# Nanobody side chains at the surface of a Lysobacter DUF302 protein

The target was a DUF302 domain-containing protein from Lysobacter, possibly represented here by a single domain. The modelled site was largely helical, with contributions from a strand and several loops, and the binder was a nanobody (VHH). All structures and effects reported here were computed by modelling, not measured.

Target sequence: MNEQVSNPHAPPGMQIMRSAYTVTTTIDRLVAMVEQRGLRVYARIDHARIADGCGLRMPPTQLLLFGNPLASSVAMLEQPTLAIDLPMKVLAWRHDDGHTRVGYLDLDWMADRHALPEAQRDITQAVNQSLRALVRAAASREVSLRVCPVPEPRPRRLAAVG

Starting nanobody: EVQLVESGGGLVEAGGSLRLSCVASGLRLIGYILAWFRQVPGQEREFVSHIIWGNDNTYYADSVKGRFTISRDNAKNAMYLQMNELKPDDTAVYYCAAGPLFFDEPTGDEEYYFWGQGTQVTVSS

The two are predicted to dock like this:
Amino acid sequence: MNEQVSNPHAPPGMQIMRSAYTVTTTIDRLVAMVEQRGLRVYARIDHARIADGCGLRMPPTQLLLFGNPLASSVAMLEQPTLAIDLPMKVLAWRHDDGHTRVGYLDLDWMADRHALPEAQRDITQAVNQSLRALVRAAASREVSLRVCPVPEPRPRRLAAVG
Amino acid sequence: EVQLVESGGGLVEAGGSLRLSCVASGLRLIGYILAWFRQVPGQEREFVSHIIWGNDNTYYADSVKGRFTISRDNAKNAMYLQMNELKPDDTAVYYCAAGPLFFDEPTGDEEYYFWGQGTQVTVSS
């Protein structure tokens, strides 16, 4: 999972890129960006810590669940089955090569999985583009200042997939 | 194909009013934020206002708050910007833009993925 366009062994629907940071730092950056831009963090799961509690060693592996409540609610009102795949999730893990990988569920793939009508594909593509940009910003030293949120706390709002 | 088309720009004296329109076609707007941006040549685009197409929540840049009102007409698939008490500093090309409801209050132009061609507003002193 380096700069190559595709990963032939990636799970279906998963988009994966490299992170310039450790697993913990990648997720810390994502949490900061998410909360600064008014998204809600629903859960942060440290799988390696959980495995350690079970007596198993696992390389660093963390999952973040987050979203915009309004956007997700709009999507679920139109297609309730989307609720099984929402809120959005980002996984960061240390790959065997020692580098951090970060991955997320491609929302266009999710739209296909739920057979969303063509009329909803433009919004899905737009949200997917925003999600990709957010993940790239959390993973890259070249984070665009334009992507970094301006500090503005806001009430609960949900990120949507159409 | 997705298109956003602005209209309603023109020349107006300081203190006057204009109403800008943005009509969307090829785009189902539920789940989007619609915004107005403006640009003076040689400067970066400036956020003006946005409206969330689902719950009609609005947000305004400080420079226009109290003078500008954003609204929508679901039947016409259109967004409007009522500009009152216009000042020479409001002179710019105004752009309609649409982006996904992803961040709560996206004010950067990189948050918007569909753009109109712009309409000129000129405020004479």

Residues were numbered sequentially along each chain, not by an antibody scheme. Each variant carried one replacement in the nanobody and was compared with the template, the best design up to that point.

## The three binding loops

I52E placed an acid in CDR2, where isoleucine had only grazed target L70. For this binder, the replacement was predicted to hinder binding severely. No reliable pose emerged. So light a contact explained little, although a charge may have been poorly tolerated beside the nonpolar leucine.

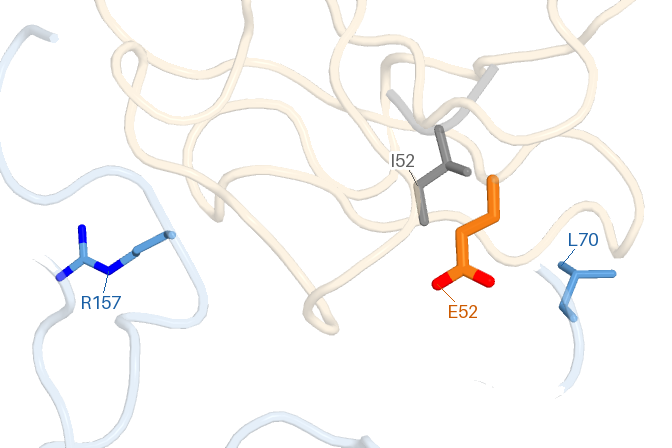
Close-up of I52E with target L70 and R157, showing the old side chain in gray, the new one in orange and target residues in blue. These views use one predicted model apiece and draw its polar contacts as dashes; only those that persist from model to model count as bonds in the text.

Y32Q replaced a CDR1 tyrosine that lay against target I123 and hydrogen-bonded to its backbone. Predicted affinity declined from that of the template, and the variant could not be placed with confidence. Glutamine can also form hydrogen bonds, but probably lacked the reach and flat packing surface of the ring.

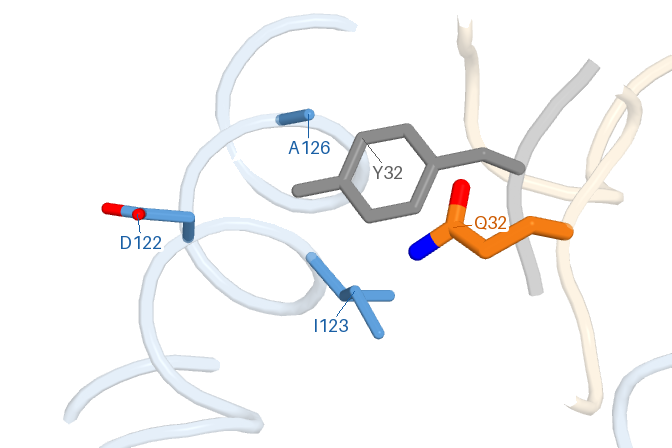
Y32Q with target D122, I123 and A126.

P106D changed a CDR3 proline in marginal contact with target R37. The expected effect on affinity was strongly detrimental. The model settled on no dependable pose, even though an acid might have complemented the arginine. Proline restricts the backbone, so its role may have been to shape the loop.

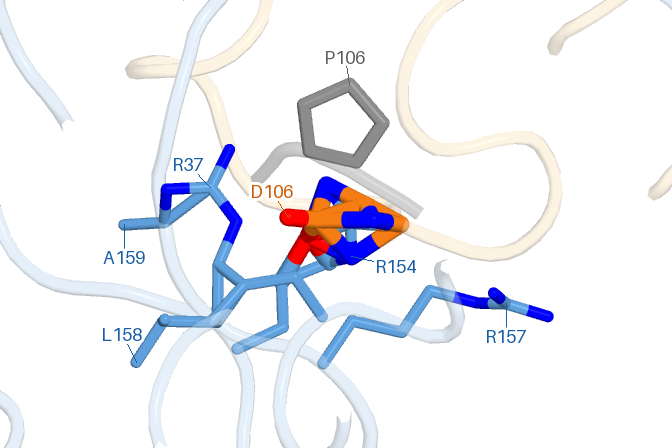
P106D with target R37, R154, R157, L158 and A159.

R28Y exchanged the CDR1 arginine that formed a salt bridge with target E78. This replacement was predicted to help binding, and the variant became the template. In a shifted pose, Y28 hydrogen-bonded to E78 and rested against E78, A119 and Q120, while binder I30 lost contact with target V74. The ring's added packing, with a polar link to E78 retained, apparently outweighed the lost charge pair.

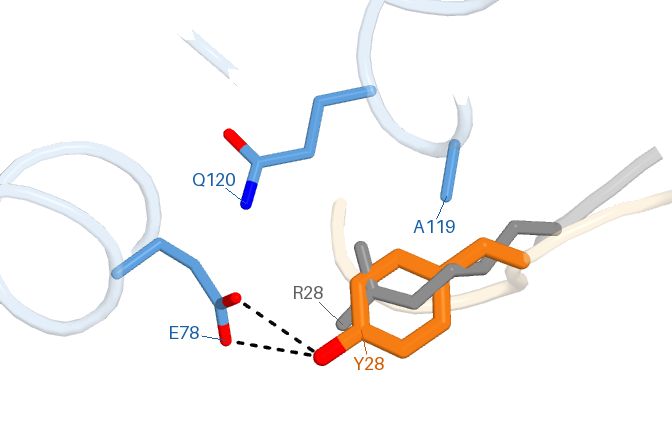
R28Y with target E78, A119 and Q120.

## CDR3 and the target surface around R37 and L134

F102E replaced a phenylalanine nestled against target M88, V127, S130, L131 and L134, with its backbone hydrogen-bonded to target N68. Modelled affinity fell far below that of the template. No credible pose was obtained, probably because burying a carboxylate among mostly nonpolar side chains costs it its water without supplying a counter-charge.

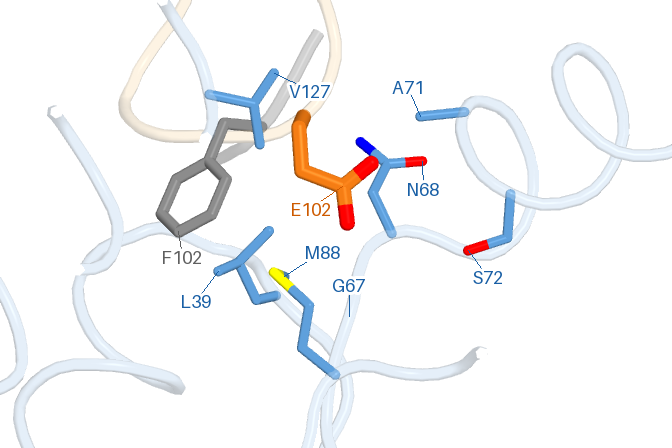
F102E with target L39, N68, A71, M88 and V127.

E111D shortened the CDR3 acid that formed a salt bridge with target R37. Its computed effect on affinity was beneficial, and it joined R28Y in the template. D111 made the same salt bridge, so the contacts alone did not explain the gain. With one fewer rotatable bond, aspartate may have given up less freedom on pairing.

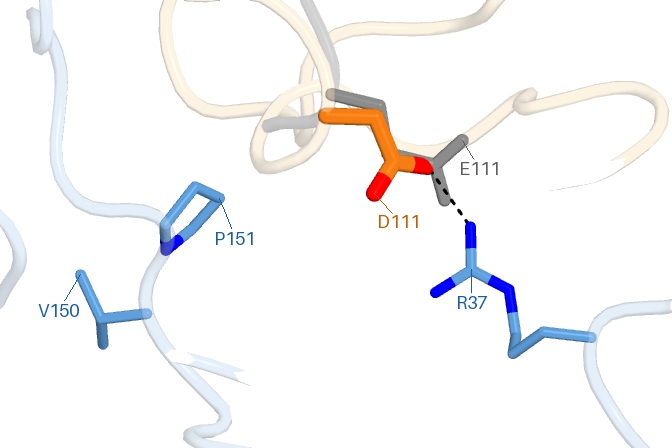
E111D with target R37, V150 and P151.

G108R added a long, basic side chain at a CDR3 position with no consistent target contact. The replacement was predicted to be roughly binding-neutral and was not retained. The pose shifted, R108 lay against target R37, and binder F103 lost contact with target L134. The new packing may have offset that loss and the repulsion between the two arginines.

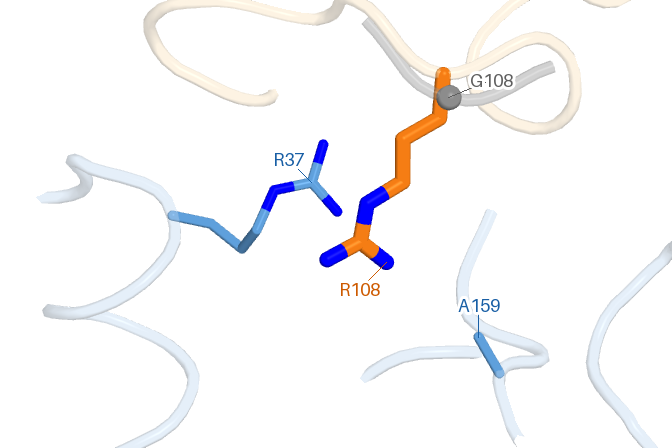
G108R with target R37 and A159.

P106W put a large aromatic residue in place of the proline that skimmed target R37. Predicted affinity was lower than the template's. Tryptophan found no lasting contact, and in the altered pose binder F102 and F103 both left target L134, while binder Y113 lost a hydrogen bond to the backbone of target S130. These distant losses were consistent with a change in the shape of CDR3.

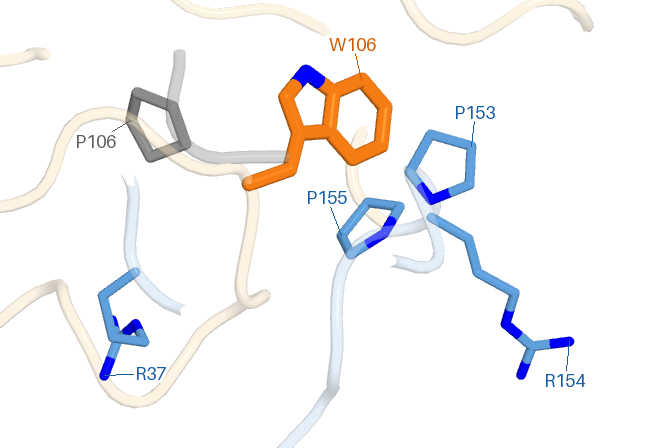
P106W with target R37, P153, R154 and P155.

F102Y added a hydroxyl to the ring that sat among target M88, V127, S130, L131 and L134. The expected effect on affinity was severely detrimental, and no trustworthy pose remained. Aromatic character alone was therefore insufficient. The pocket may have offered neither room nor a hydrogen-bonding partner for the extra oxygen.

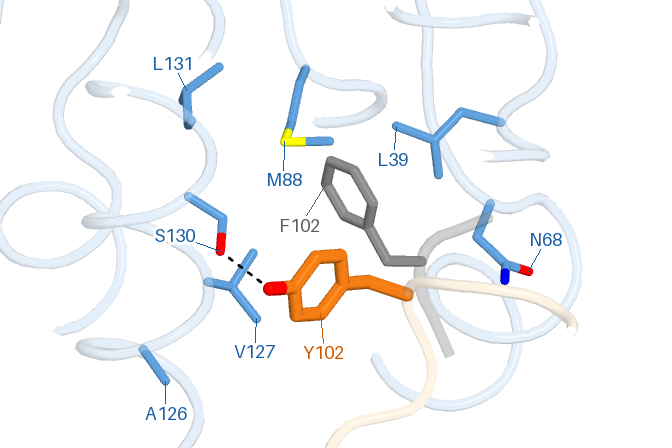
F102Y with target L39, N68, M88, V127, S130 and L131.

## Contacts with the E78 helix and R37

Y28P replaced the CDR1 tyrosine that hydrogen-bonded to target E78 and also touched A119 and Q120. It was predicted to hinder binding greatly. P28 held no stable contact, and as the pose moved, binder N55 reached target L70 while binder F103 parted from target L134. Unlike arginine or tyrosine, proline offered no hydrogen-bond donor for E78, and it may also have distorted CDR1.

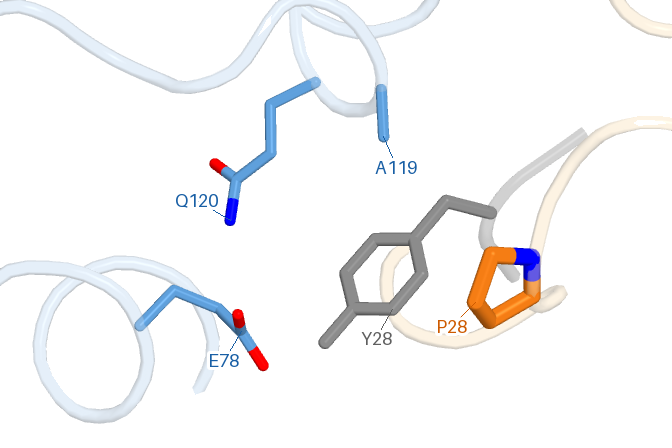
Y28P with target E78, A119 and Q120.

P106G removed the proline ring and its slight contact with target R37. Modelled affinity declined relative to the template. Glycine made no persistent contact, although the pose changed and binder F102 gained contact with target L39. Acidic, bulky and minimal residues had now all fared worse than proline, which suggested that its backbone restraint was what mattered.

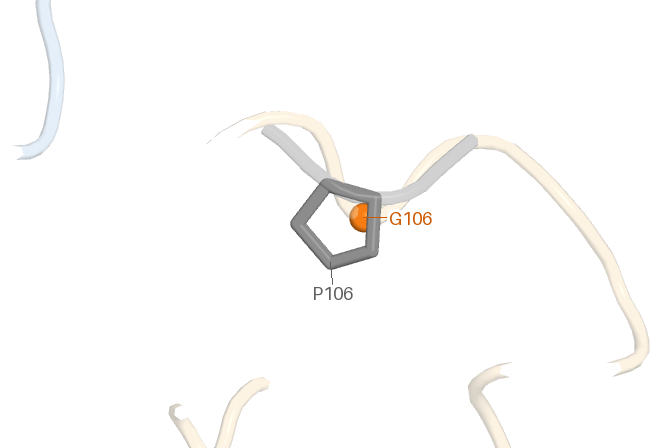
P106G, with the old binder laid onto the new pose and no target residue near enough to be drawn.

F103Q substituted an amide for the CDR3 ring that lay across target R37, L39 and L134. The computed effect on affinity was strongly detrimental. Q103 touched only R37, and the salt bridge from binder D111 to R37 disappeared, although binder F102 picked up target L39. The phenylalanine probably both covered the two leucines and helped position the arginine for pairing.

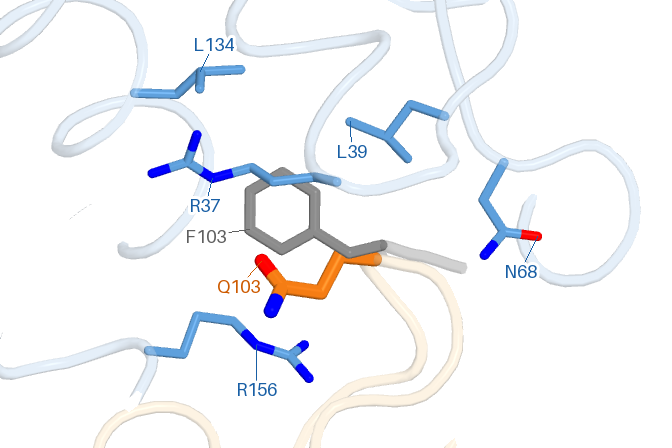
F103Q with target R37, L39, N68, L134 and R156.

D111K reversed the charge of the binder residue paired with target R37. For this binder, the reversal was predicted to hinder binding severely. The model gave no reliable arrangement of the complex. Lysine could not form the salt bridge that both acids had made, and would probably have repelled the arginine.

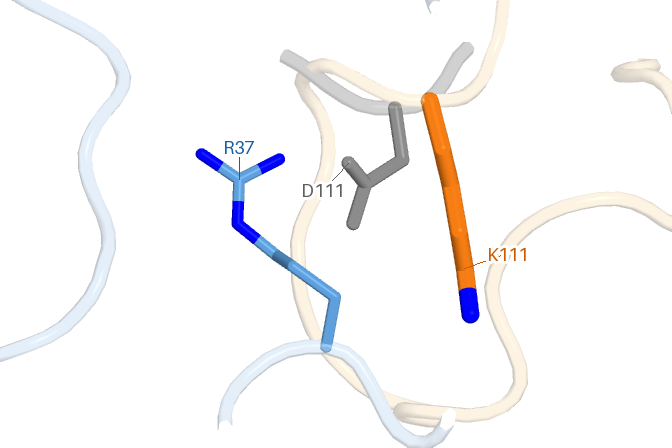
D111K with target R37.

## The helical faces around V127 and L70

P100F enlarged a CDR3 proline that rested on target A126 and V127. Predicted affinity dropped far below the template's, and no convincing pose was found. Although both residues are nonpolar, phenylalanine may have been too large for this close approach to the helix, or may have loosened the loop leading to binder F102.

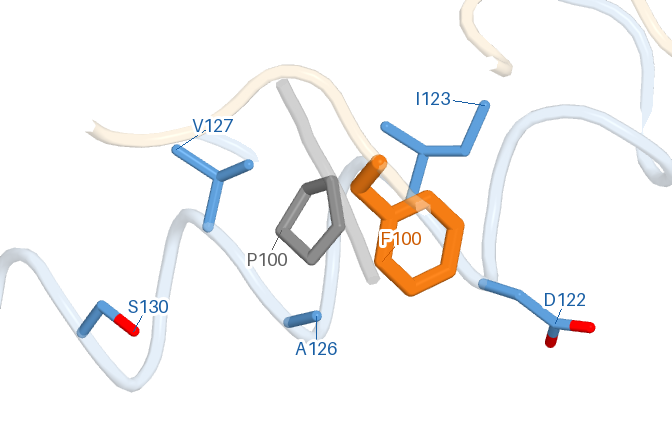
P100F with target D122, I123, A126, V127 and S130.

G54V introduced a small branched side chain in CDR2, where glycine had made no regular contact with the target. The expected effect on affinity was beneficial, and the replacement was carried into the template. V54 settled against target L70 and V74. The pose shifted, giving target D122 hydrogen bonds with the binder's Y28 backbone and with Y32, which also packed against it. Contacts of binder Y28 with target A119 and binder I52 with target L70 were lost. Covering the nonpolar patch probably contributed, as may the new CDR1 bonds.

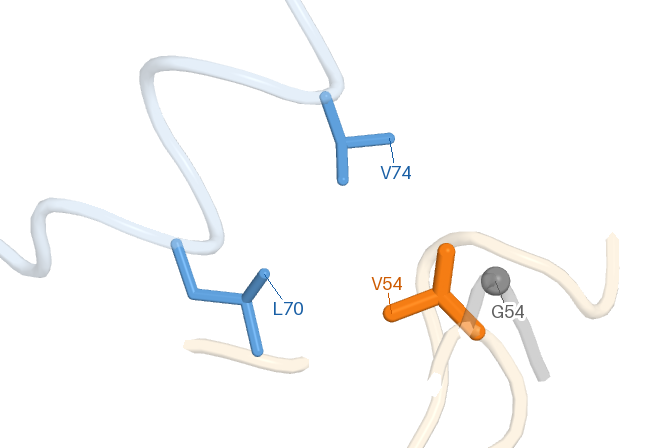
G54V with target L70 and V74.

F102T put a small polar residue in place of the ring seated against target M88, V127, S130, L131 and L134. It was predicted to hinder binding greatly, and the variant had no dependable pose. Threonine was probably too short to fill the pocket. Together with glutamate and tyrosine, it pointed to a need for a large, wholly nonpolar side chain of closely matched shape.

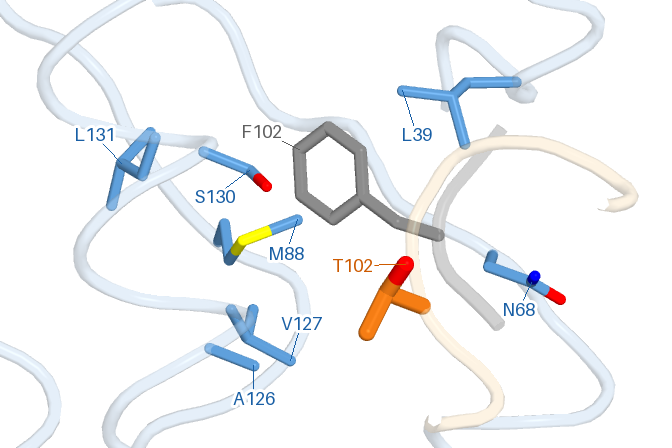
F102T with target L39, N68, M88, V127, S130 and L131.

## The resulting interface

The best design combined R28Y, E111D and G54V. Its predicted binding was far better than that of the starting nanobody, and its interface was modelled with moderate confidence.

Final nanobody: EVQLVESGGGLVEAGGSLRLSCVASGLYLIGYILAWFRQVPGQEREFVSHIIWVNDNTYYADSVKGRFTISRDNAKNAMYLQMNELKPDDTAVYYCAAGPLFFDEPTGDEDYYFWGQGTQVTVSS

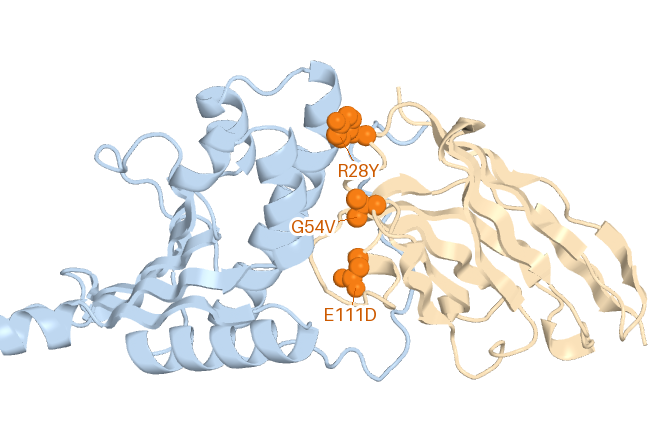
The whole final complex, with the target in pale blue, the binder in pale orange and side chains that differ from the start as orange spheres.

The predictions favored an interface centered on two CDR3 phenylalanines: F102 in the pocket formed by target M88, V127, S130, L131 and L134, and F103 across target R37, L39 and L134. Around them, they favored an acid at binder position 111 for target R37, preferably aspartate, and prolines at binder positions 100 and 106. In CDR1, tyrosines at 28 and 32 combined packing with hydrogen bonds to target E78, D122 and I123. In CDR2, a small nonpolar residue, valine at 54, suited target L70 and V74. Binder L27, I30, L101, D104 and Y113 also made contacts but were not varied.

The predictions argued against polar or charged groups in place of either phenylalanine, even a single added hydroxyl at 102. They also disfavored a positive charge at 111, an acid at 52, glutamine at 32, proline at 28, a bulky ring at 100 and loss of the proline at 106.